# Mutating an antibody Fv against a TusA family sulfurtransferase

The target was a sulfurtransferase TusA family protein from *Thiohalophilus* sp.

Target sequence: MSDTNKVIDARDTFCPGPLMELITHMKQAEVGETLELLSTDEGSGNDVPEWVNKVGHELVSSEKIDGVWHIFIRKMK

Starting Fv, numbered sequentially along each chain: VH: EVQLQQSGPELVKPGASVKISCKASGYVFKNSVLNWVKQSPEKSLEWIGEMLPLFEFATYNQNFKAKATLTVDQSSSTAYMQLKSLTSEDSAVYYCARWSSLKYDGRPIQEVVWGTGTTVTVSS VL: DIQMTQSPASLSASVGATVTITCRTSENIGNRLAWYQQRQGKSPQLLVYAASYLADGVPSRFSGSGSGTQYSLKINSLQSEDVARYYCQHLVLFSSTFGGGTQLEIK

The two are predicted to dock like this:
């Protein structure tokens, strides 16, 4: 099954906005699907990985490039 | 308009439990975080925990893990906090507060709306 | 755990004065700080979010500033209706901490 990179653009929102957007889209995604979150909130670099680990999804990668967090998450369940 | 109506005051004996309700009106729970806060008689504020109602996911302050349980009923847009094994130190005003983020005219904003408060008095 | 030291604990000033309340944090919190006003017998109300953004409906005489480990709430042209208790909060997911509060009175 191929991965699908849906982009969730949560730039220009503050916490808790970026995580709430991720959670909403994750609920609708298929198992095995990869989602990319874009966030300009500094806290996303910590909050998103922490949530992903707590609920049992896969953190594929997390990078901050030119002030924007690019976080890839794979739905595992 | 978002309003958080909390249940009325409680006068209880030591060792009892209470369940405080926080009903959201005019708005659904999604895309928000519900915080629970204790305000002591000395007016200090302590964060008890948070509920992400869409996933029924709760996180607790370590100091309250043995004291508080957070739940939601999504069909009635109501969040609950149960406090157990009450002592006089639990006498306080308890608040729920809704934390959310949105955009307005292209710029980010945050909202925090506090509930009406629930006074709990634990008598000897 | 982040410690939040709010000062002063109490403050008395005349109508028309400018007052400043300070919140110092034990580490850099990246402007993830809110200010609240709580009038006697009422629930707290948000004044400032993200350290410096004024919440909707809050009079422009209120302003927030600061960065890193030091943050301030400033009230210009103090009004009698500003008598209240003020709190700062490190507003984040998964944990949170409040400052000890500042009681503002009119002298």
């Amino acid at each position: 099954m191929s991965d699908t990179n849906k982009v969730i653009d949560a730039r220009d929102t503050f916490c808790p906005g970026p995580l709430m957007e991720l959670i909403t889209h994750m609920k609708q995604a298929e198992v095995g699907e990869t989602l990319e979150l874009l966030s300009t909130d500094e806290g996303s670099g910590n909050d998103v990985p922490e949530w992903v680990n707590k609920v049992g999804h896969e953190l594929v990668s997390s990078e901050k490039i030119d002030g924007v967090w690019h976080i890839f998450i794979r739905k595992m369940k | 308009e978002v309003q958080l109506q909390q249940s009325g005051p409680e006068l209880v004996k030591p060792g009892a439990s209470v369940k405080i309700s926080c009903k959201a009106s005019g708005y659904v729970f999604k895309n928000s975080v519900l915080n629970w806060v204790k305000q002591s008689p000395e007016k200090s504020l302590e964060w008890i925990g948070e509920m992400l109602p869409l996933f029924e996911f709760a996180t607790y302050n370590q100091n309250f893990k043995a004291k508080a349980t957070l739940t939601v009923d999504q069909s009635s847009s109501t969040a609950y906090m149960q406090l157990k094994s009450l002592t006089s130190e639990d006498s306080a005003v308890y608040y729920c507060a809704r934390w959310s983020s949105l955009k307005y005219d292209g710029r980010p904003i945050q909202e925090v709306v506090w509930g009406t408060g629930t006074t709990v008095t634990v008598s000897s | 755990d982040i410690q939040m030291t709010q000062s002063p604990a109490s403050l008395s000033a005349s109508v028309g004065a400018t007052v400043t309340i300070t919140c110092r944090t034990s580490e850099n919190i990246g402007n993830r700080l809110a200010w609240y006003q709580q009038r006697q017998g009422k629930s707290p109300q948000l004044l400032v979010y993200a350290a410096s953004y004024l919440a909707d409906g809050v009079p422009s005489r209120f302003s927030g500033s600061g960065s890193g480990t030091q943050y301030s709430l400033k009230i210009n042209s103090l009004q009698s209706e500003d008598v209240a208790r003020y709190y700062c909060q490190h507003l984040v997911l998964f944990s949170s901490t409040f400052g000890g509060g500042t009681q503002l009175e009119i002298k």

Every structure and every verdict on binding below was a computed prediction, not a measurement.

## Round 1

Heavy-chain S101→L/P108→K/I109→V altered CDR-H3, where S101 hydrogen-bonded to the target's F14 backbone, P108 lay against target D12, T13 and F14, and I109 grazed F14. The variant ranked worse. L101 and K108 touched only target T13, and V109 made no steady contact, suggesting a loosened hold on this target loop.

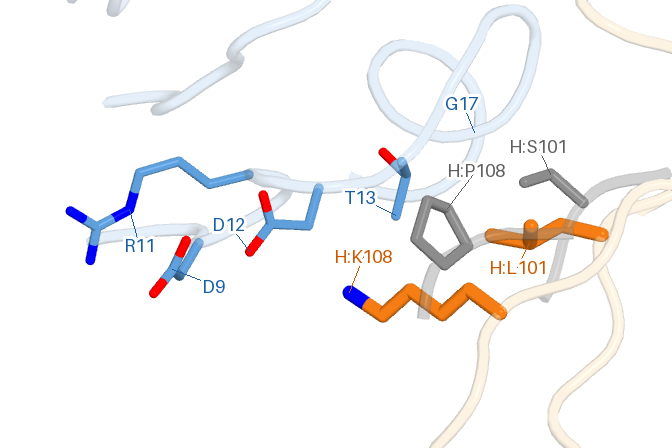
Heavy-chain P108→K/S101→L near target D12, T13 and G17, overlaid on the new pose, with old side chains gray, new ones orange and target residues blue. Each close-up shows one of several predicted models, with close polar atoms joined by dashes; the text counts only contacts that most of the models share.

## Round 2

Heavy-chain S100→D/S101→T accompanied light-chain L93→V. The serines had met target P16 and F14, respectively, while L93 packed against target C15, P16, L19 and D47. Predicted binding was greatly diminished. No reliable pose emerged to explain why.

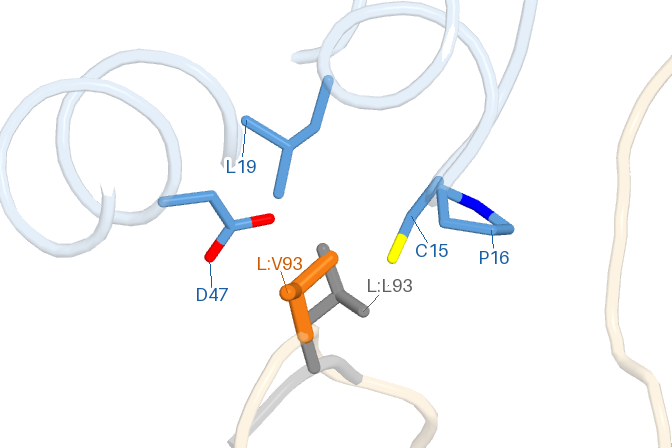
Light-chain L93→V beside target C15, P16, L19 and D47.

## Round 3

Light-chain L93→E was combined with heavy-chain L54→Q/F55→L, at positions that together covered target I23, K27 and W51. The set ranked far worse. The complex could not be modelled confidently, but polar replacements for leucine may have suited these largely hydrophobic patches poorly.

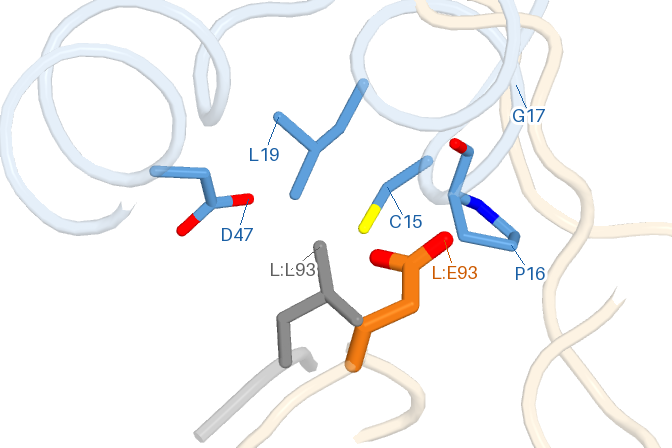
Light-chain L93→E, overlaid on the earlier pose, near target C15, P16, L19 and D47.

## Round 4

Heavy-chain S32→R/S101→D and light-chain Y53→R introduced charges where S32 had brushed target M20 and the others had contacted target F14. They were predicted to be severely damaging. The pose was too uncertain to reveal a cause.

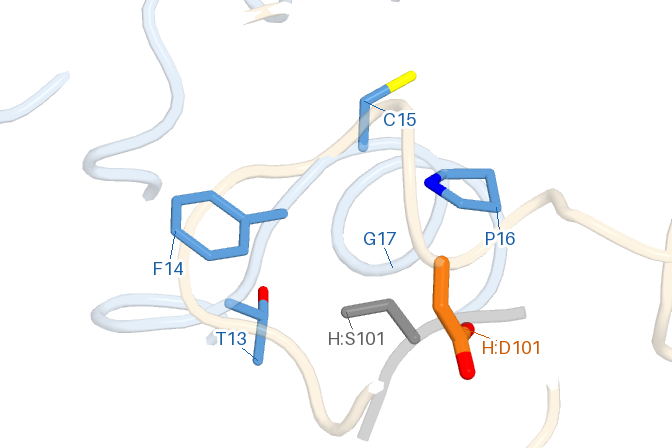
Heavy-chain S101→D, overlaid on the earlier pose, beside target T13 to G17.

## Round 5

Heavy-chain P108→S and light-chain Y49→F/A50→S changed residues surrounding target F14. The mutations were predicted to be tolerated, but were not retained. All still packed against F14, and S108 hydrogen-bonded to the target's D12 backbone, perhaps offsetting lost packing nearby.

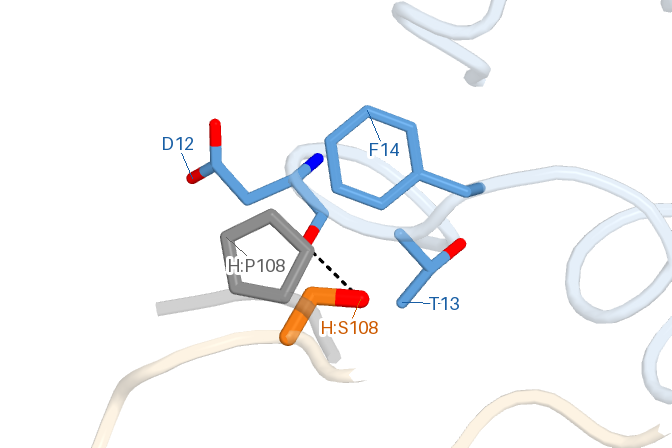
Heavy-chain P108→S beside target D12, T13 and F14.

## Round 6

Heavy-chain L54→I/L102→Y was paired with light-chain Y49→F. L54 had touched target I23 and K27, Y49 had touched target F14, and L102 had lacked a steady partner. The variant ranked better and became the working design.

I54 packed against target I23 and T24 and kept the backbone hydrogen bond to K27. Y102 grazed target T13, F49 stayed on target F14, and heavy-chain S101 gained a hydrogen bond to the target's G17 backbone. A subtly improved fit was plausible, although no mutation could be credited alone.

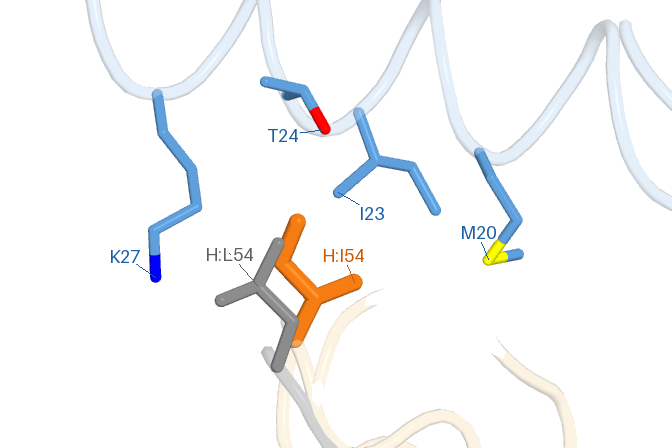
Heavy-chain L54→I beside target M20, I23, T24 and K27.

## Round 7

Heavy-chain W99→L/I109→V came with light-chain G30→Y. W99 had covered target C15 and P16, while I109 and G30 had skimmed target F14 and E42, respectively. This was predicted to diminish binding. L99 retained only P16, Y30 reached target E42 and G43, and light-chain R32 formed a salt bridge with target D41. Heavy-chain I54, however, lost target I23 and its hydrogen bond to K27, possibly outweighing those gains.

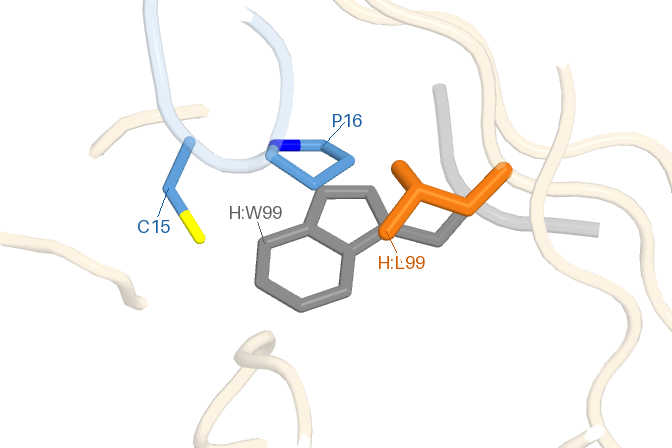
Heavy-chain W99→L beside target C15 and P16.

## Round 8

Heavy-chain I54→A/P108→L joined light-chain F94→L, whose original ring spanned target D47, E50, W51 and K54. The result ranked far worse. Although L108 added target D12, L94 kept only E50, and A54 scarcely reached target I23 and K27. The shorter side chains probably sacrificed too much packing on the target's helices.

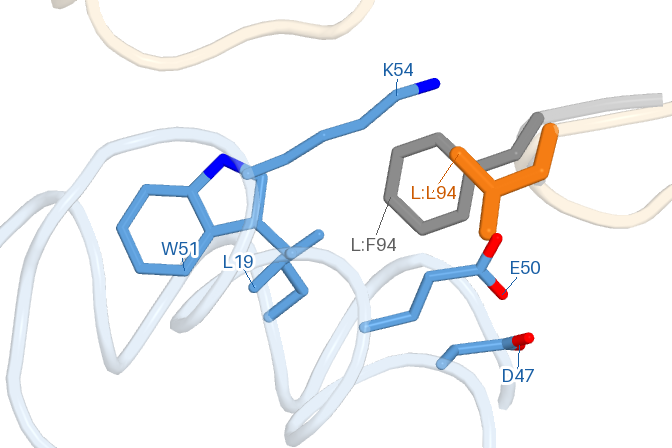
Light-chain F94→L near target D47, E50, W51 and K54.

## Round 9

Heavy-chain F55→L and light-chain Y53→N removed rings that rested on target V55 and F14, respectively. The ranking hardly moved, and the working design stood. L55 met target I23 and W51 while N53 only brushed F14, suggesting that neither ring was indispensable.

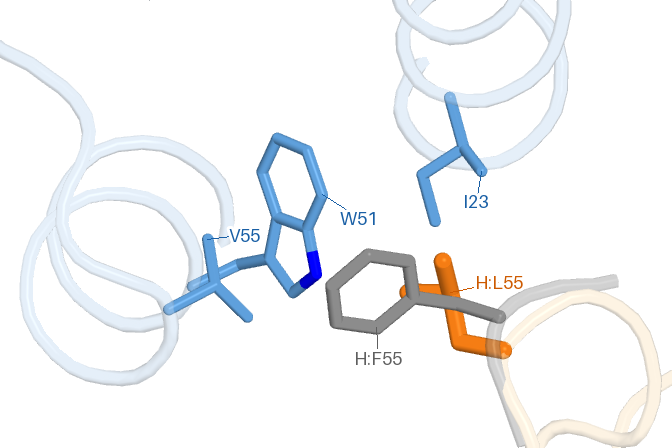
Heavy-chain F55→L beside target I23, W51 and V55.

## Round 10

The mutations were heavy-chain F57→L/S100→A and light-chain R32→K. F57 had packed against target K54 and V55, S100 had grazed target P16, and R32 had touched target G43. Predicted binding fell sharply. A100 still grazed P16, but L57 only skimmed target W51 and K54, K32 had no stable partner, and heavy-chain S101 lost its bond to target G17. These losses may have acted together.

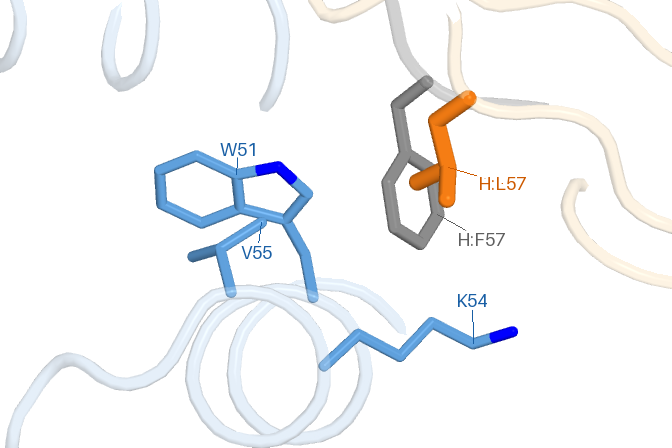
Heavy-chain F57→L near target W51, K54 and V55.

## Round 11

Light-chain R32→Q/L93→W changed the residues facing target G43 and the patch around target P16 and L19. The pair was predicted to be damaging. W93 kept leucine's contacts and added target M20, but Q32 barely reached G43 and heavy-chain F55 lost target V55. The bulky indole may have shifted the fit.

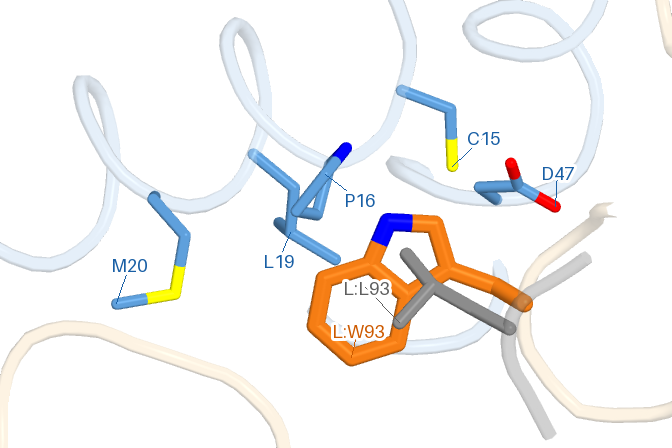
Light-chain L93→W among target C15, P16, L19, M20 and D47.

## Round 12

Heavy-chain S101→N/Y102→D/P108→V replaced the serine bonded to the target's F14 and G17 backbone, along with two neighbours of target T13. This variant ranked worse. N101 bonded to F14 but not G17, D102 made no lasting contact, and V108 exchanged target F14 for D12. Asparagine was possibly too large to sit closely against the loop.

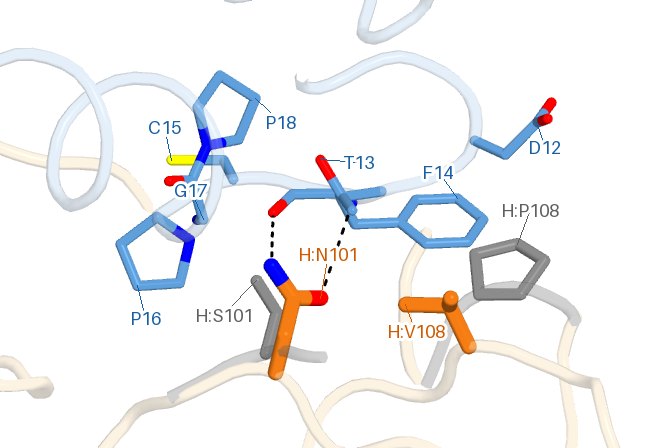
Heavy-chain S101→N/P108→V along target D12 to P18.

## Round 13

Heavy-chain S32→L/S101→Y enlarged serines lying near target M20 and against the target's loop backbone, respectively. The prediction was strongly unfavorable. L32 found no steady partner, and Y101 traded the hydrogen bonds for packing on target G17 and M20. Heavy-chain V33 and L52 lost target P16 and M20, as though the ring had wedged the surfaces apart.

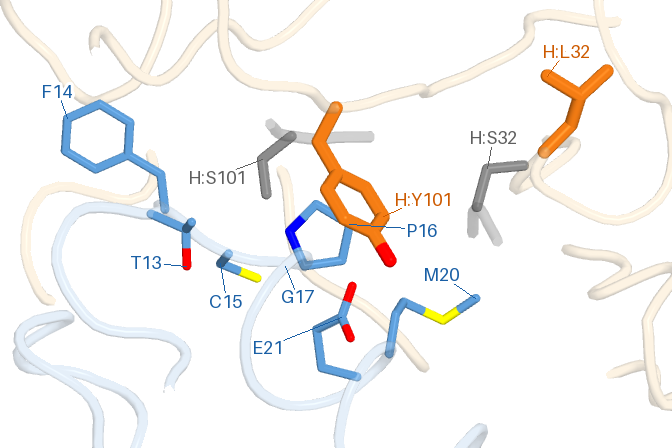
Heavy-chain S32→L/S101→Y near target F14, G17, M20 and E21.

## Round 14

Heavy-chain I54→W/Q110→M accompanied light-chain L93→F. I54 and L93 had lain against target I23 and L19, respectively, while Q110 touched target F14 and hydrogen-bonded to the C15 backbone. The combination was predicted to diminish binding. W54 touched only target K27, and M110 could not supply glutamine's hydrogen bond. These losses apparently outweighed F93 reaching target M20 and new salt bridges from light-chain R32 to target D41 and D47.

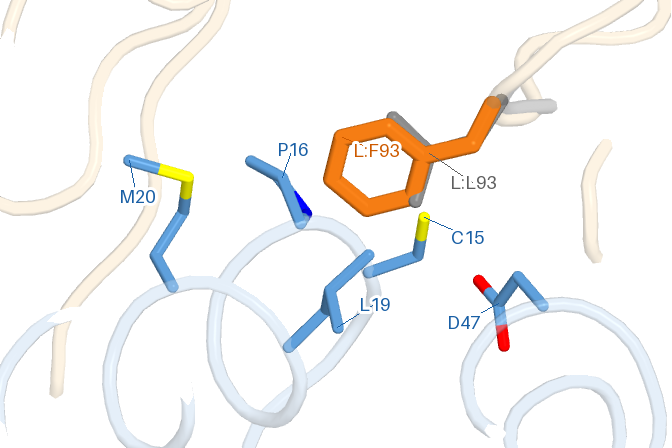
Light-chain L93→F among target C15, P16, L19, M20 and D47.

## Round 15

Heavy-chain F57→L/S101→G and light-chain R32→Q shortened residues that contacted target K54 and V55, the F14 and G17 backbone, and G43, respectively. The set was predicted to be advantageous and was carried forward.

Contacts did not explain this, since all became lighter: L57 grazed target W51, G101 target F14 through G17, and Q32 target G43. Glycine may have relieved crowding against the loop, consistent with the poorer ranking of variants carrying larger residues there, but its effect was not isolated.

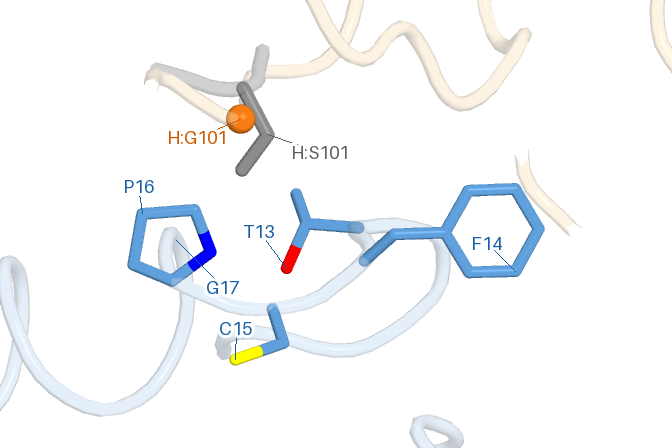
Heavy-chain S101→G beside target T13 to G17.

## Round 16

Heavy-chain L52→Y/S100→N/G101→D added bulk where L52 packed against target M20 and the others lay lightly on the loop around target P16. It ranked far worse than the working design. With no dependable pose, crowding and an unfavorably buried charge remained conjectures.

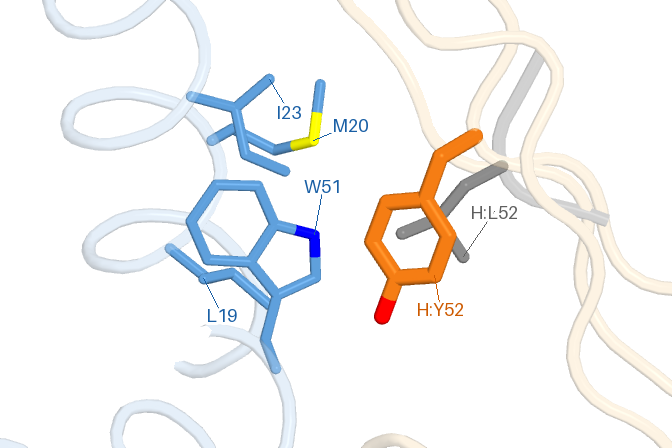
Heavy-chain L52→Y near target L19, M20, I23 and W51.

## Round 17

Heavy-chain F55→D/W99→L replaced one aromatic residue on target I23 and W51 and another on target C15 and P16. The pair was predicted to boost binding and entered the working design.

D55 hydrogen-bonded to target W51, presumably through the indole NH, while L99 retained P16. Heavy-chain I54 regained its backbone bond to target K27, heavy-chain L57 reached target K54, and light-chain F94 added target L19. A polar partner for W51 may have helped the interface settle. W99→L had also appeared in the poorer variant of round 7, so neither mutation could be credited separately.

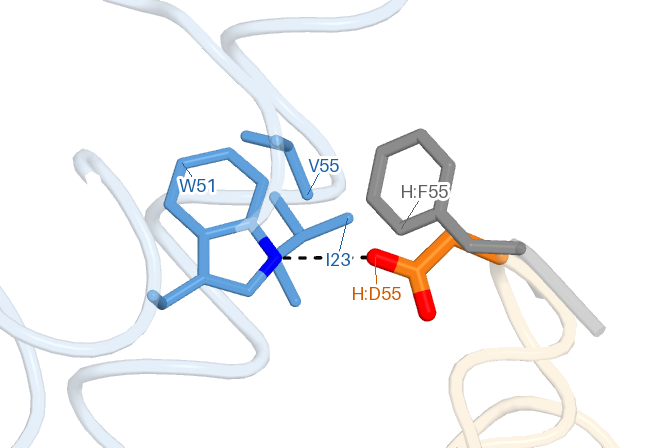
Heavy-chain F55→D beside target I23, W51 and V55.

## Round 18

Light-chain G30→S/F49→Y changed a glycine without steady contacts and a ring resting on target F14. Predicted binding was essentially unchanged, and neither mutation was kept. S30 touched target E42 and Y49 stayed on F14, suggesting that the ring's hydroxyl mattered little.

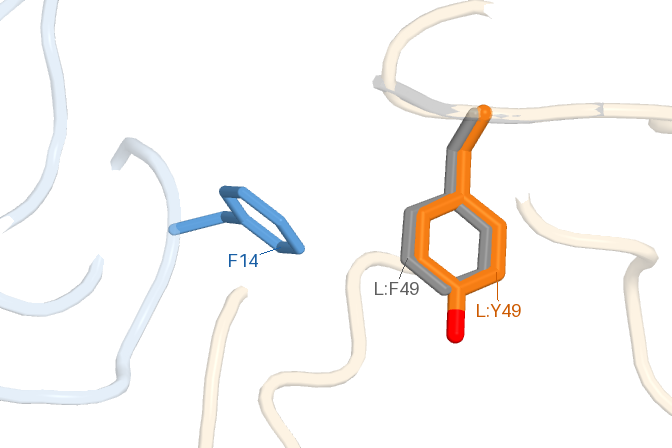
Light-chain F49→Y beside target F14.

## The final design and what the predictions favored

The best design came from round 17. It carried heavy-chain L54→I/F55→D/F57→L/W99→L/S101→G/L102→Y and light-chain R32→Q/Y49→F, ranked far better than the start, and had a confidently predicted interface.

Final sequence: VH: EVQLQQSGPELVKPGASVKISCKASGYVFKNSVLNWVKQSPEKSLEWIGEMLPIDELATYNQNFKAKATLTVDQSSSTAYMQLKSLTSEDSAVYYCARLSGYKYDGRPIQEVVWGTGTTVTVSS VL: DIQMTQSPASLSASVGATVTITCRTSENIGNQLAWYQQRQGKSPQLLVFAASYLADGVPSRFSGSGSGTQYSLKINSLQSEDVARYYCQHLVLFSSTFGGGTQLEIK

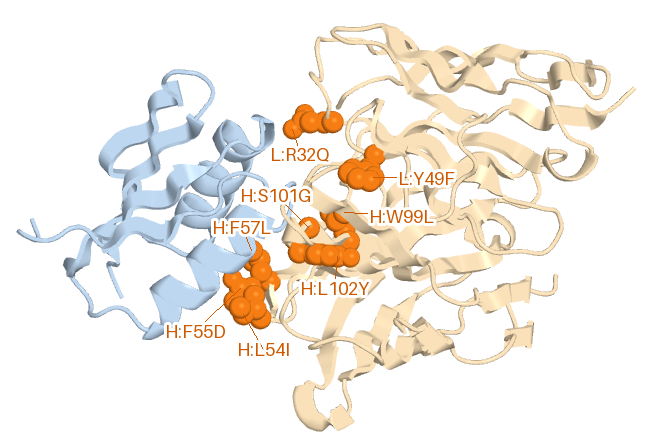
The final complex, with the target pale blue, the binder pale orange and side chains that differ from the start as orange spheres.

The predictions favored enclosing target F14 with heavy-chain P108 and Q110 and light-chain positions 49, 50 and 53. Either phenylalanine or tyrosine served at 49, and Q110 supplied an amide for the target's C15 backbone. Beside this loop, heavy-chain 101 was best kept small, as glycine or serine.

Along the target's helices, the favored arrangement placed aliphatic residues at heavy-chain 52 and 54 against target M20 and I23, and a hydrogen-bond acceptor at heavy-chain 55 facing target W51. Light-chain L93 supplied a medium-sized hydrophobic group for target P16 and L19, and light-chain F94 a broad ring reaching target W51.

Because mutations came in groups, the cautions were inferences: the predictions disfavored anything larger than serine at heavy-chain 101, very small or bulky residues at heavy-chain 54, and replacement of light-chain L93 or F94. Extra salt bridges did not rescue variants that lost these packing contacts and backbone hydrogen bonds.